Q: What is the target, and where is its site?

A: It is PqqD, a bacterial peptide chaperone in pyrroloquinoline quinone biosynthesis. The site spans helices, strands and loops, mixing hydrophobic patches with charged side chains.

Q: Here is the target sequence: MEISPVPNDGAAADPAATPRPTPPAVPPSGHPALSRHVRMRFDRTRERYVLLGPESVIVLNPTGADILGLCDGQRTVSDVAAELQGRYDRVVDDEVATFLARLVANRCVEIDDGP

And the starting antibody Fv: VH: QVQLQQSAAELARPGASVKMSCKASGYNFKHLVIHWVKQRPGQGLEWIGYIIISRGRAEYNQNFKDKTTLTADKSSSTAYMQLNSLTSEDSAVYYCARLPKASSVDYWGQGTLVTVSA VL: DIVLTQSPASLAVSLGQRATISCRASESVSLPSFNYLNWFQQTPGQPPKLLIYGASNLASGVPARFSGSGSGTDFSLNIHPMEEDDTAMYFCQQQLLKPYTFGGGTKLEIK

Co-folded model of the target and the binder:
């Protein structure tokens, strides 16, 4: 399964559609790190970075890999976004927050409380 | 100014354990990540692992997971490393360091020499 | 584990000349926006000191005579002009995939 920083299923005005639950928001002052049982590795067959859990594999797109490369437990969510905004020359705050929220929900990322 | 002050050199016999400390100062952040690095005389550097002080969460190089125990005291901003079942292969300088990924700065302690002799 | 192979193991360079040290990784240490390859200097009796981060970025306070290049698996450190204070051991280090690893080191001295 591939997780991108901007997941979206945005069907509008379909009354039969069940909305997907949104993951809980991540605090901008939180300090993200990979969960201790999760590792990032390069998968030569897929030519992509993946997250390896005990029973799961999550395929990362390039932006997801860049976000996780900065998740060192010392940077805040805001710090990660600010650094990527400098690298990409565009605003990525929501992308970073949404991506990390999904990984917290999948128990692949842990976030300490803020300051 | 940021400093990492390590405890004094240790002289130990084979089979013993030693516990060394690394006190961070000049920091106002509870969210320190402290790395530990081994350097044997005339040898290269080996990454032992790190500890996230706020969580007390350690990550280990698998080669050191049975040899080392990383702990922390959040209130004093101090990280500890215990070496177990010492052999002559454990004689080395052990550094603590703050090594943020993709960062223009690093901070190292002065090193703690461990000498294991019969 | 990502193995970092440095060459040469030892190098002697005349004052004012160029020193070049290479580091080859057994697998890529690059992400799309950053190379997680660092260079450290270590003088005898001292801890290592960061020289270059991200393959090519000078660390704080490091003089411009140090430079780095490369991506993926192949990286170089250059020192030009060589000065007396540059006599030291030099290590490359990857900080992308755990366990983090160092190269075997290169001893650099004045010829």
């Amino acid at each position: 399964m591939e997780i991108s920083p901007v997941p979206n299923d945005g069907a509008a005005a379909d009354p039969a559609a069940t909305p997907r639950p949104t993951p809980p928001a991540v605090p901008p002052s939180g300090h993200p790190a990979l969960s201790r049982h999760v590792r990032m590795r390069f998968d030569r067959t897929r030519e992509r970075y993946v997250l390896l859990g005990p029973e799961s594999v999550i395929v990362l797109n390039p932006t997801g890999a860049d976000i996780l490369g900065l998740c060192d437990g010392q940077r805040t969510v805001s710090d990660v976004a600010a650094e990527l905004q400098g690298r990409y020359d565009r605003v990525v705050d929501d992308e970073v927050a949404t991506f990390l929220a999904r990984l917290v929900a999948n128990r692949c990322v842990e976030i300490d409380d803020g300051p | 100014q940021v400093q990492l002050q390590q405890s004094a050199a240790e002289l130990a016999r084979p089979g013993a354990s030693v516990k060394m400390s690394c006190k961070a100062s000049g920091y106002n952040f509870k969210h320190l990540v402290i790395h530990w690095v081994k350097q044997r005389p005339g040898q290269g550097l080996e990454w032992i692992g790190y500890i996230i002080i706020s969580r007390g969460r350690a990550e280990y190089n698998q080669n050191f997971k049975d040899k080392t125990t990383l702990t922390a005291d959040k209130s004093s901003s101090t990280a500890y490393m215990q070496l177990n079942s010492l052999t002559s292969e454990d004689s080395a300088v052990y550094y603590c360091a703050r090594l943020p990924k993709a960062s223009s700065v690093d901070y190292w302690g002065q090193g703690t020499l461990v000498t294991v002799s019969a | 584990d990502i193995v970092l192979t440095q060459s040469p193991a030892s190098l002697a360079v005349s004052l004012g000349q160029r020193a070049t040290i290479s580091c080859r990784a057994s697998e890529s240490v690059s992400l799309p926006s950053f190379n997680y390859l660092n260079w450290f200097q270590q003088t005898p009796g001292q801890p290592p000191k960061l020289l270059i981060y991200g393959a090519s970025n000078l660390a704080s306070g490091v003089p411009a005579r140090f430079s780095g290049s490369g991506s993926g698996t192949d990286f170089s450190l250059n020192i030009h002009p060589m000065e007396e204070d540059d006599t030291a051991m030099y290590f490359c280090q990857q900080q992308l995939l755990k366990p983090y690893t160092f190269g075997g080191g290169t001893k650099l001295e004045i010829k």

How are mutations judged?

A: All structures and effects on binding come from a model's assessment of the interface, not from measurement. Each trial is compared with the parent sequence, the best design so far. Numbering runs sequentially along each chain, and residues without a heavy-chain or light-chain label are the target's.

Q: What does heavy-chain K30A + light-chain Y36V do?

A: The lysine rests against target Pro115, the tyrosine against Gly69. Computed binding goes down. Neither smaller replacement keeps a steady contact, suggesting that lost reach matters.

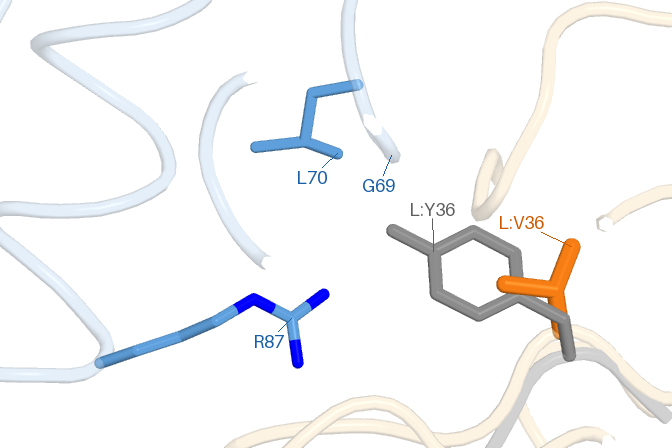
Light-chain Y36V with target Gly69, Leu70 and Arg87, showing the old side chain in gray, the new in orange and the target in blue. The close-ups each come from a single predicted structure, whose polar contacts are dashed; the text counts only contacts that most of the models share.

Q: And heavy-chain P100R + light-chain S28D?

A: The proline grazes target Asp72 and Gln74, and the serine grazes Tyr49. The pair is predicted to impair binding greatly. The arginine forms a salt bridge with Asp72 but approaches Arg75, so repulsion may offset that gain.

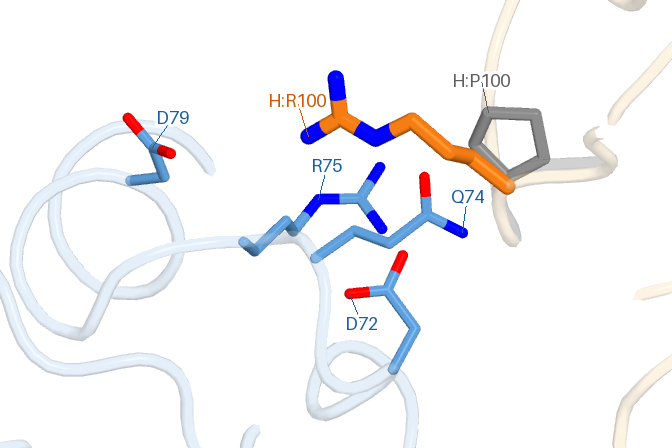
Heavy-chain P100R with target Asp72, Gln74 and Arg75.

Q: What about light-chain E27S + S28K?

A: The glutamate has no steady partner, and the serine only brushes target Tyr49. This variant is far inferior by the score. No reliable pose emerges, and those sparse contacts do not explain why.

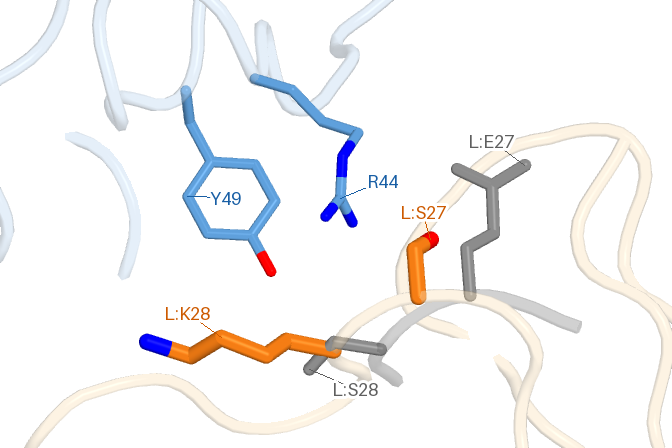
Light-chain E27S + S28K with target Arg44 and Tyr49.

Q: How does heavy-chain H31G + R55K fare?

A: The histidine touches target His31 and Asp112, while the arginine forms salt bridges with Glu110 and Asp112. The change is predicted to destabilize the complex severely, leaving its arrangement uncertain. Lysine keeps the charge, so arginine's branched tip or histidine's ring may matter.

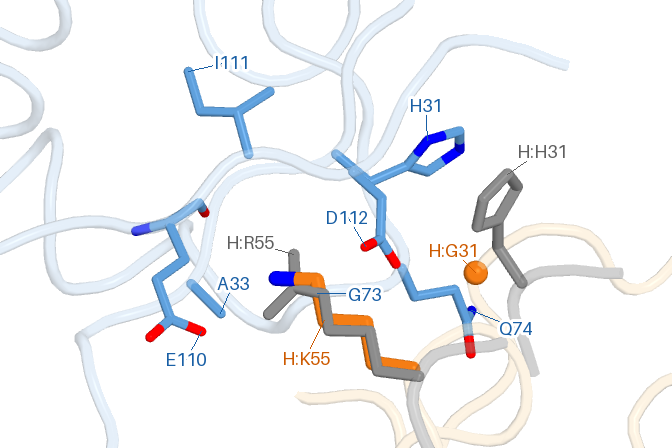
Heavy-chain H31G + R55K laid onto the parent's pose, with target His31, Glu110 and Asp112.

Q: What happens with light-chain S33A + P99R?

A: The serine hydrogen-bonds to target Asp66 and Arg87, and the proline skims Arg41. Computed binding goes up, making this the parent sequence. The pose shifts: alanine bonds to Asp66 and Arg87 through its backbone and touches Tyr88, while heavy-chain Tyr50 gains contacts with Asp72 and Gln74. The new arginine has no steady partner. Repositioning may explain the gain, but neither mutation is isolated.

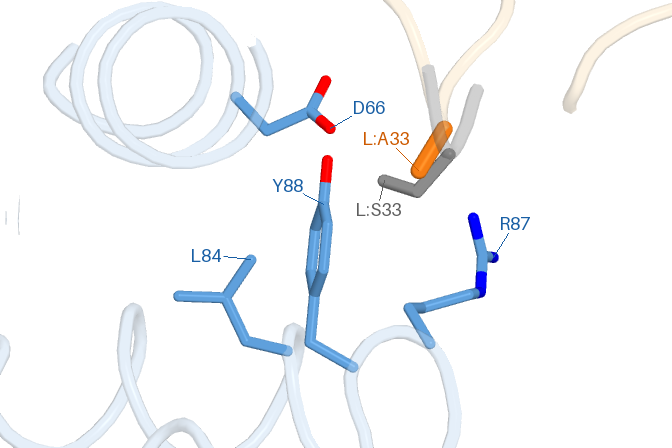
Light-chain S33A with target Asp66, Arg87 and Tyr88.

Q: And heavy-chain I52L + light-chain F34L?

A: The isoleucine brushes target Gly73, and the phenylalanine lies against Asp66, Leu70, Leu84 and Arg87. The pair is predicted to be harmful. Heavy-chain Leu52 makes no steady contact, and light-chain Leu34 misses target Leu84, perhaps filling the helical patch less fully than the ring.

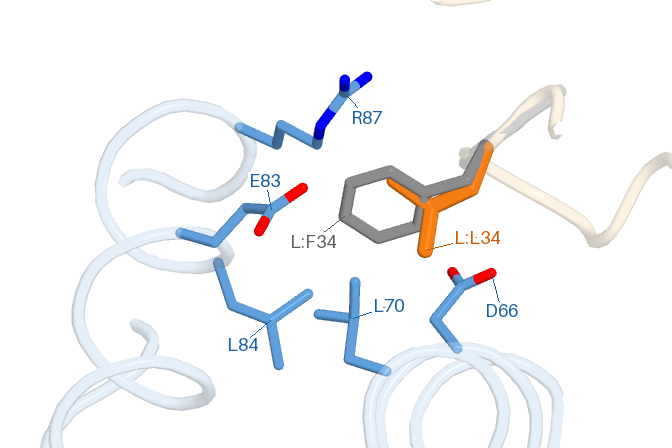
Light-chain F34L with target Asp66, Leu70, Leu84 and Arg87.

Q: What about heavy-chain Y50R + light-chain L31V?

A: The tyrosine bonds to the backbone of target Asp72 and touches Gln74, while the leucine meets Met40 and Tyr49. Computed binding falls sharply. Arginine keeps the bond but loses Gln74, and valine trades Met40 for Ala65 and Asp66. Either loss of packing could contribute.

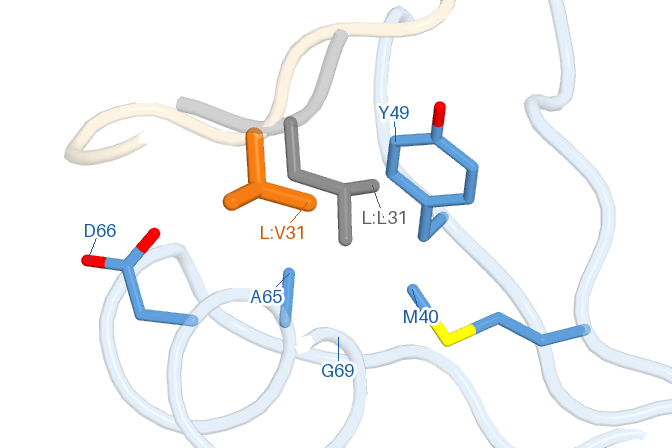
Light-chain L31V with target Met40, Tyr49, Ala65 and Asp66.

Q: How about heavy-chain H31P + light-chain K98R?

A: The histidine contacts target His31 and Pro115, and the lysine leans on Asp72. Together the mutations are predicted to improve binding, and both are carried forward. Proline touches Gln74, while arginine retains Asp72 and bonds to the backbone of target Leu34. These contacts may outweigh its closeness to positively charged Arg36.

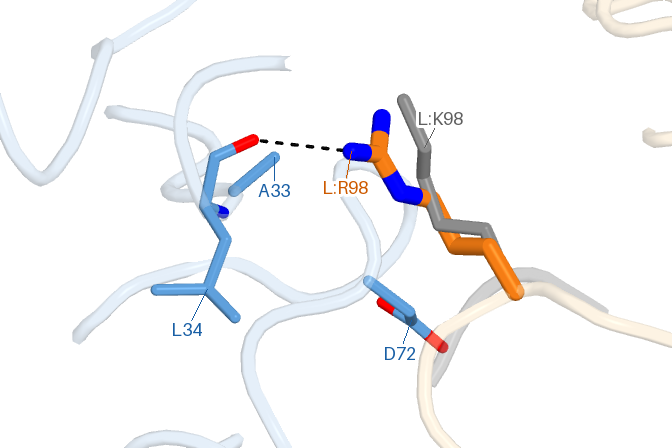
Light-chain K98R with target Ala33, Leu34 and Asp72.

Q: What does heavy-chain K101S + light-chain F34Y do?

A: The lysine touches target Gln74, and the phenylalanine nestles among Asp66, Leu70, Glu83, Leu84 and Arg87. The result is far inferior by the score. Serine gains hydrogen bonds to Asp72 and Arg75, but the pose shifts and tyrosine retains only Leu70. Its added hydroxyl may not fit the patch.

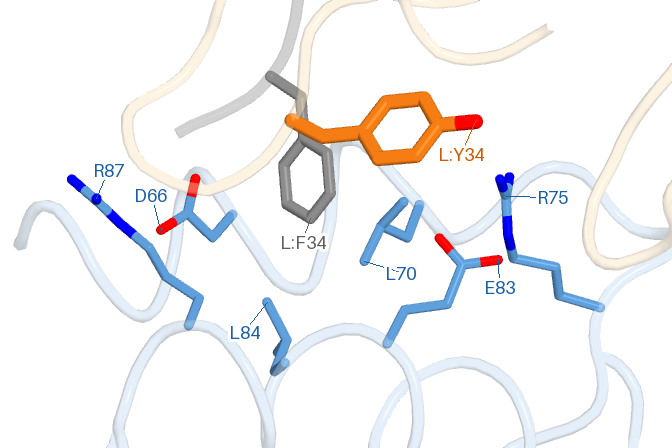
Light-chain F34Y with target Leu70, Glu83, Leu84 and Arg87.

Q: And light-chain P32I + F34M?

A: The proline sits against target Tyr49, Pro62 and Asp66, and the phenylalanine occupies its helical patch. Computed binding drops steeply. Isoleucine loses Tyr49, and methionine reaches only Leu70 and Arg87. Replacing two rigid residues may loosen the loop's fit.

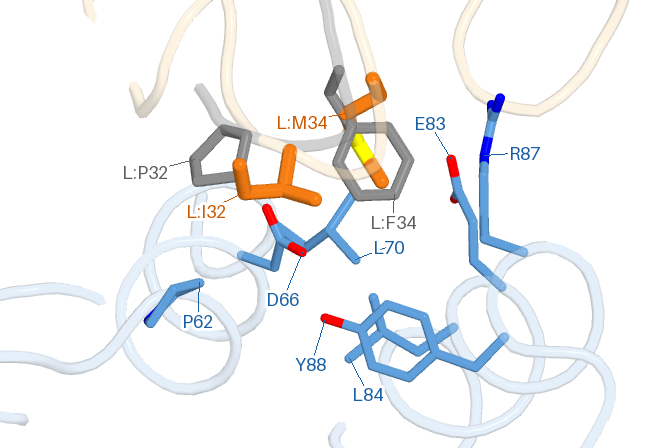
Light-chain P32I + F34M with target Pro62, Asp66, Leu70 and Arg87.

Q: What about heavy-chain R57D + light-chain F34L?

A: The arginine forms a salt bridge with target Asp112, though it lies near Arg36, and the phenylalanine covers the same patch. This pair is predicted to be very harmful. Aspartate puts negative charge beside Asp112, and leucine loses Glu83 and Leu84. Repulsion probably compounds the thinner packing.

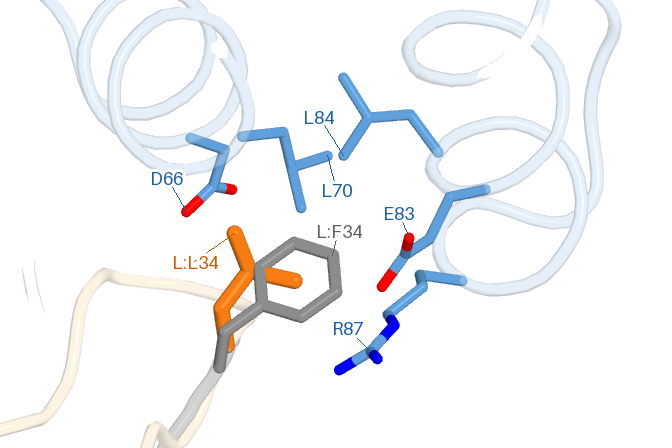
Light-chain F34L with target Leu70, Glu83 and Leu84.

Q: How does heavy-chain P31G + K101E fare?

A: Both original residues touch target Gln74. The mutations are predicted to impair binding. Glycine makes no steady contact, while glutamate keeps Gln74 and adds a backbone bond to Arg75 but sits near Asp72. Like charges or a more flexible loop could be responsible.

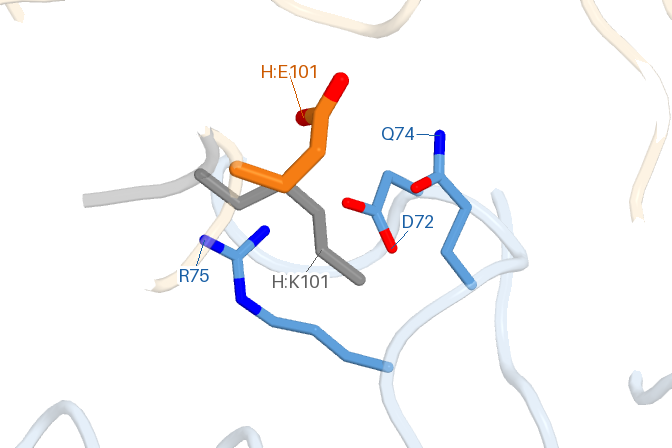
Heavy-chain K101E with target Asp72, Gln74 and Arg75.

Q: And light-chain L31D + F34G?

A: The leucine contacts target Met40, Tyr49 and Ala65, and the phenylalanine covers the patch around Leu70. Strong destabilization of the complex is predicted, with no dependable pose. Placing a charge against a nonpolar surface while removing the ring plausibly strips the loop of its hydrophobic grip.

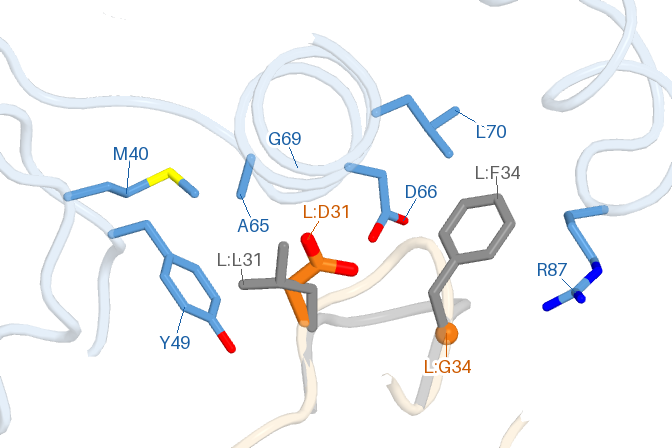
Light-chain L31D + F34G laid onto the parent's pose, with target Met40, Tyr49, Ala65 and Leu70.

Q: What happens with light-chain L31P + A33S?

A: The leucine again meets target Met40, Tyr49 and Ala65, and the alanine's backbone bonds to Asp66 and Arg87. This variant is superior by the score and becomes the parent sequence. Proline touches only Ala65, but the restored serine adds a side-chain bond to Asp66, and heavy-chain Lys101 gains a salt bridge with Asp72. These bonds, or a stiffer loop, may repay the lost packing.

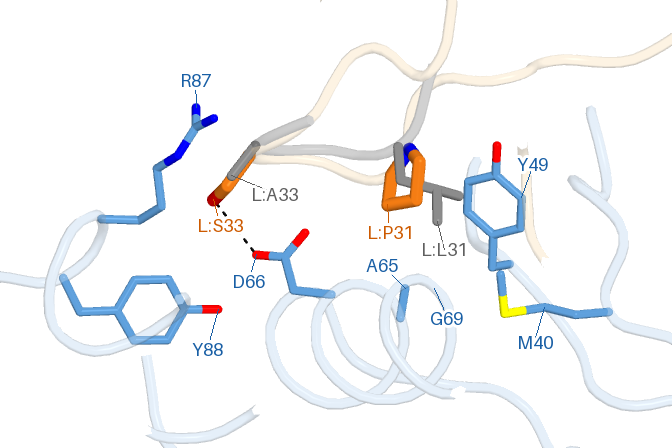
Light-chain L31P + A33S with target Tyr49, Ala65, Asp66 and Arg87.

Q: How about heavy-chain V33N + light-chain S33N?

A: The valine rests on target Gln74, and the serine bonds to Asp66 and Arg87. Computed binding goes far down, and the antibody cannot be placed reliably. Asparagine may be too bulky for the serine's position or too polar for the valine's.

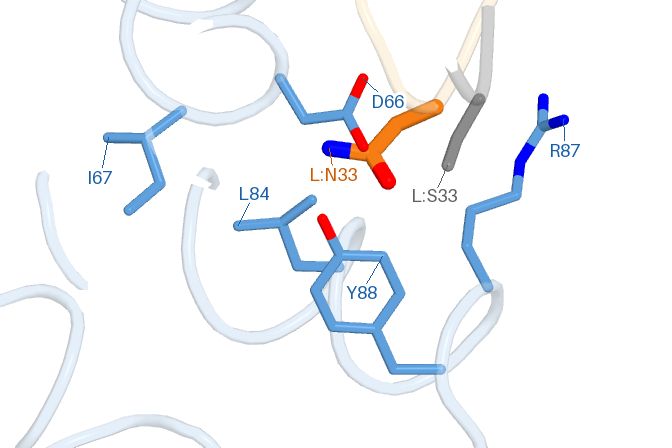
Light-chain S33N laid onto the parent's pose, with target Asp66, Arg87 and Tyr88.

Q: And light-chain P31D + F34R?

A: The proline touches target Ala65, and the phenylalanine's partners include Leu70, Leu84 and Arg87. The pair is predicted to impair binding severely. No trustworthy pose results, but both charges would probably face nonpolar surfaces, and the arginine could also repel Arg87.

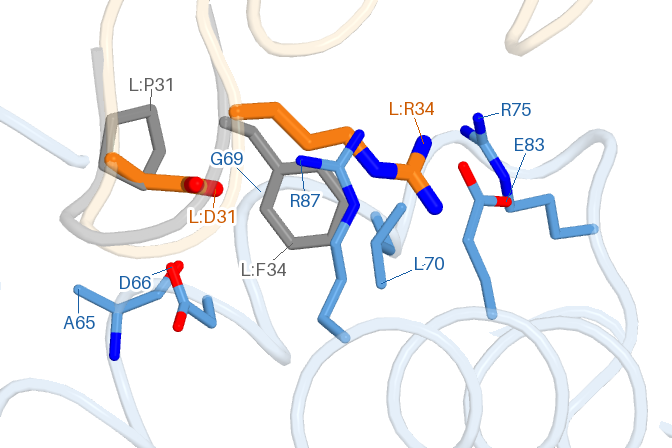
Light-chain P31D + F34R laid onto the parent's pose, with target Ala65, Leu70 and Arg87.

Q: Which design is best overall?

A: The one carrying heavy-chain H31P and light-chain L31P + K98R + P99R, with light-chain position 33 back to serine. It is far superior to the start by the score, and its interface is predicted with confidence.

Its sequence is: VH: QVQLQQSAAELARPGASVKMSCKASGYNFKPLVIHWVKQRPGQGLEWIGYIIISRGRAEYNQNFKDKTTLTADKSSSTAYMQLNSLTSEDSAVYYCARLPKASSVDYWGQGTLVTVSA VL: DIVLTQSPASLAVSLGQRATISCRASESVSPPSFNYLNWFQQTPGQPPKLLIYGASNLASGVPARFSGSGSGTDFSLNIHPMEEDDTAMYFCQQQLLRRYTFGGGTKLEIK

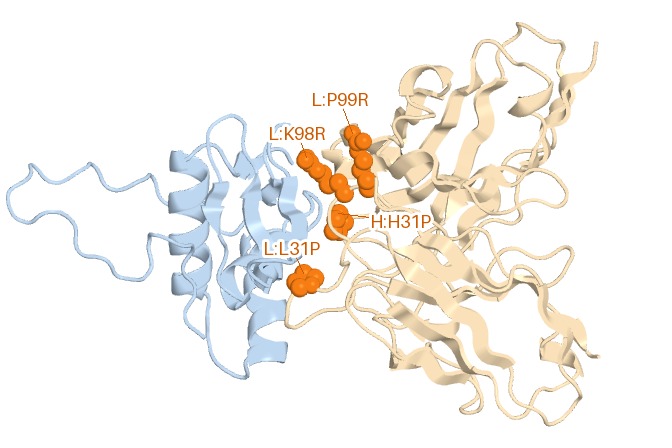
The whole final complex, with the target pale blue, the binder pale orange and side chains that differ from the start as orange spheres.

Q: What does this target want from a binder?

A: Mutations come in pairs here, so preferences at single positions are inferences. The predictions favor light-chain Phe34 against the helical patch around target Leu70, Leu84 and Arg87, since every pair replacing it lowers computed binding. Beside it they favor rigid light-chain Pro31 and Pro32, then a small serine or alanine whose backbone bonds to target Asp66 and Arg87. They also favor light-chain Tyr36 on target Gly69, and light-chain Arg98 reaching the backbone of target Leu34.

Across the rest of the site, they favor heavy-chain Val33 and Tyr50 against target Gln74, heavy-chain Arg55 and Arg57 paired with Asp112, and heavy-chain Lys101 paired with Asp72. They argue against acidic side chains facing those aspartates, arginine at heavy-chain position 100 near target Arg75, charges at light-chain positions 28, 31 and 34, and giving up aromatic packing.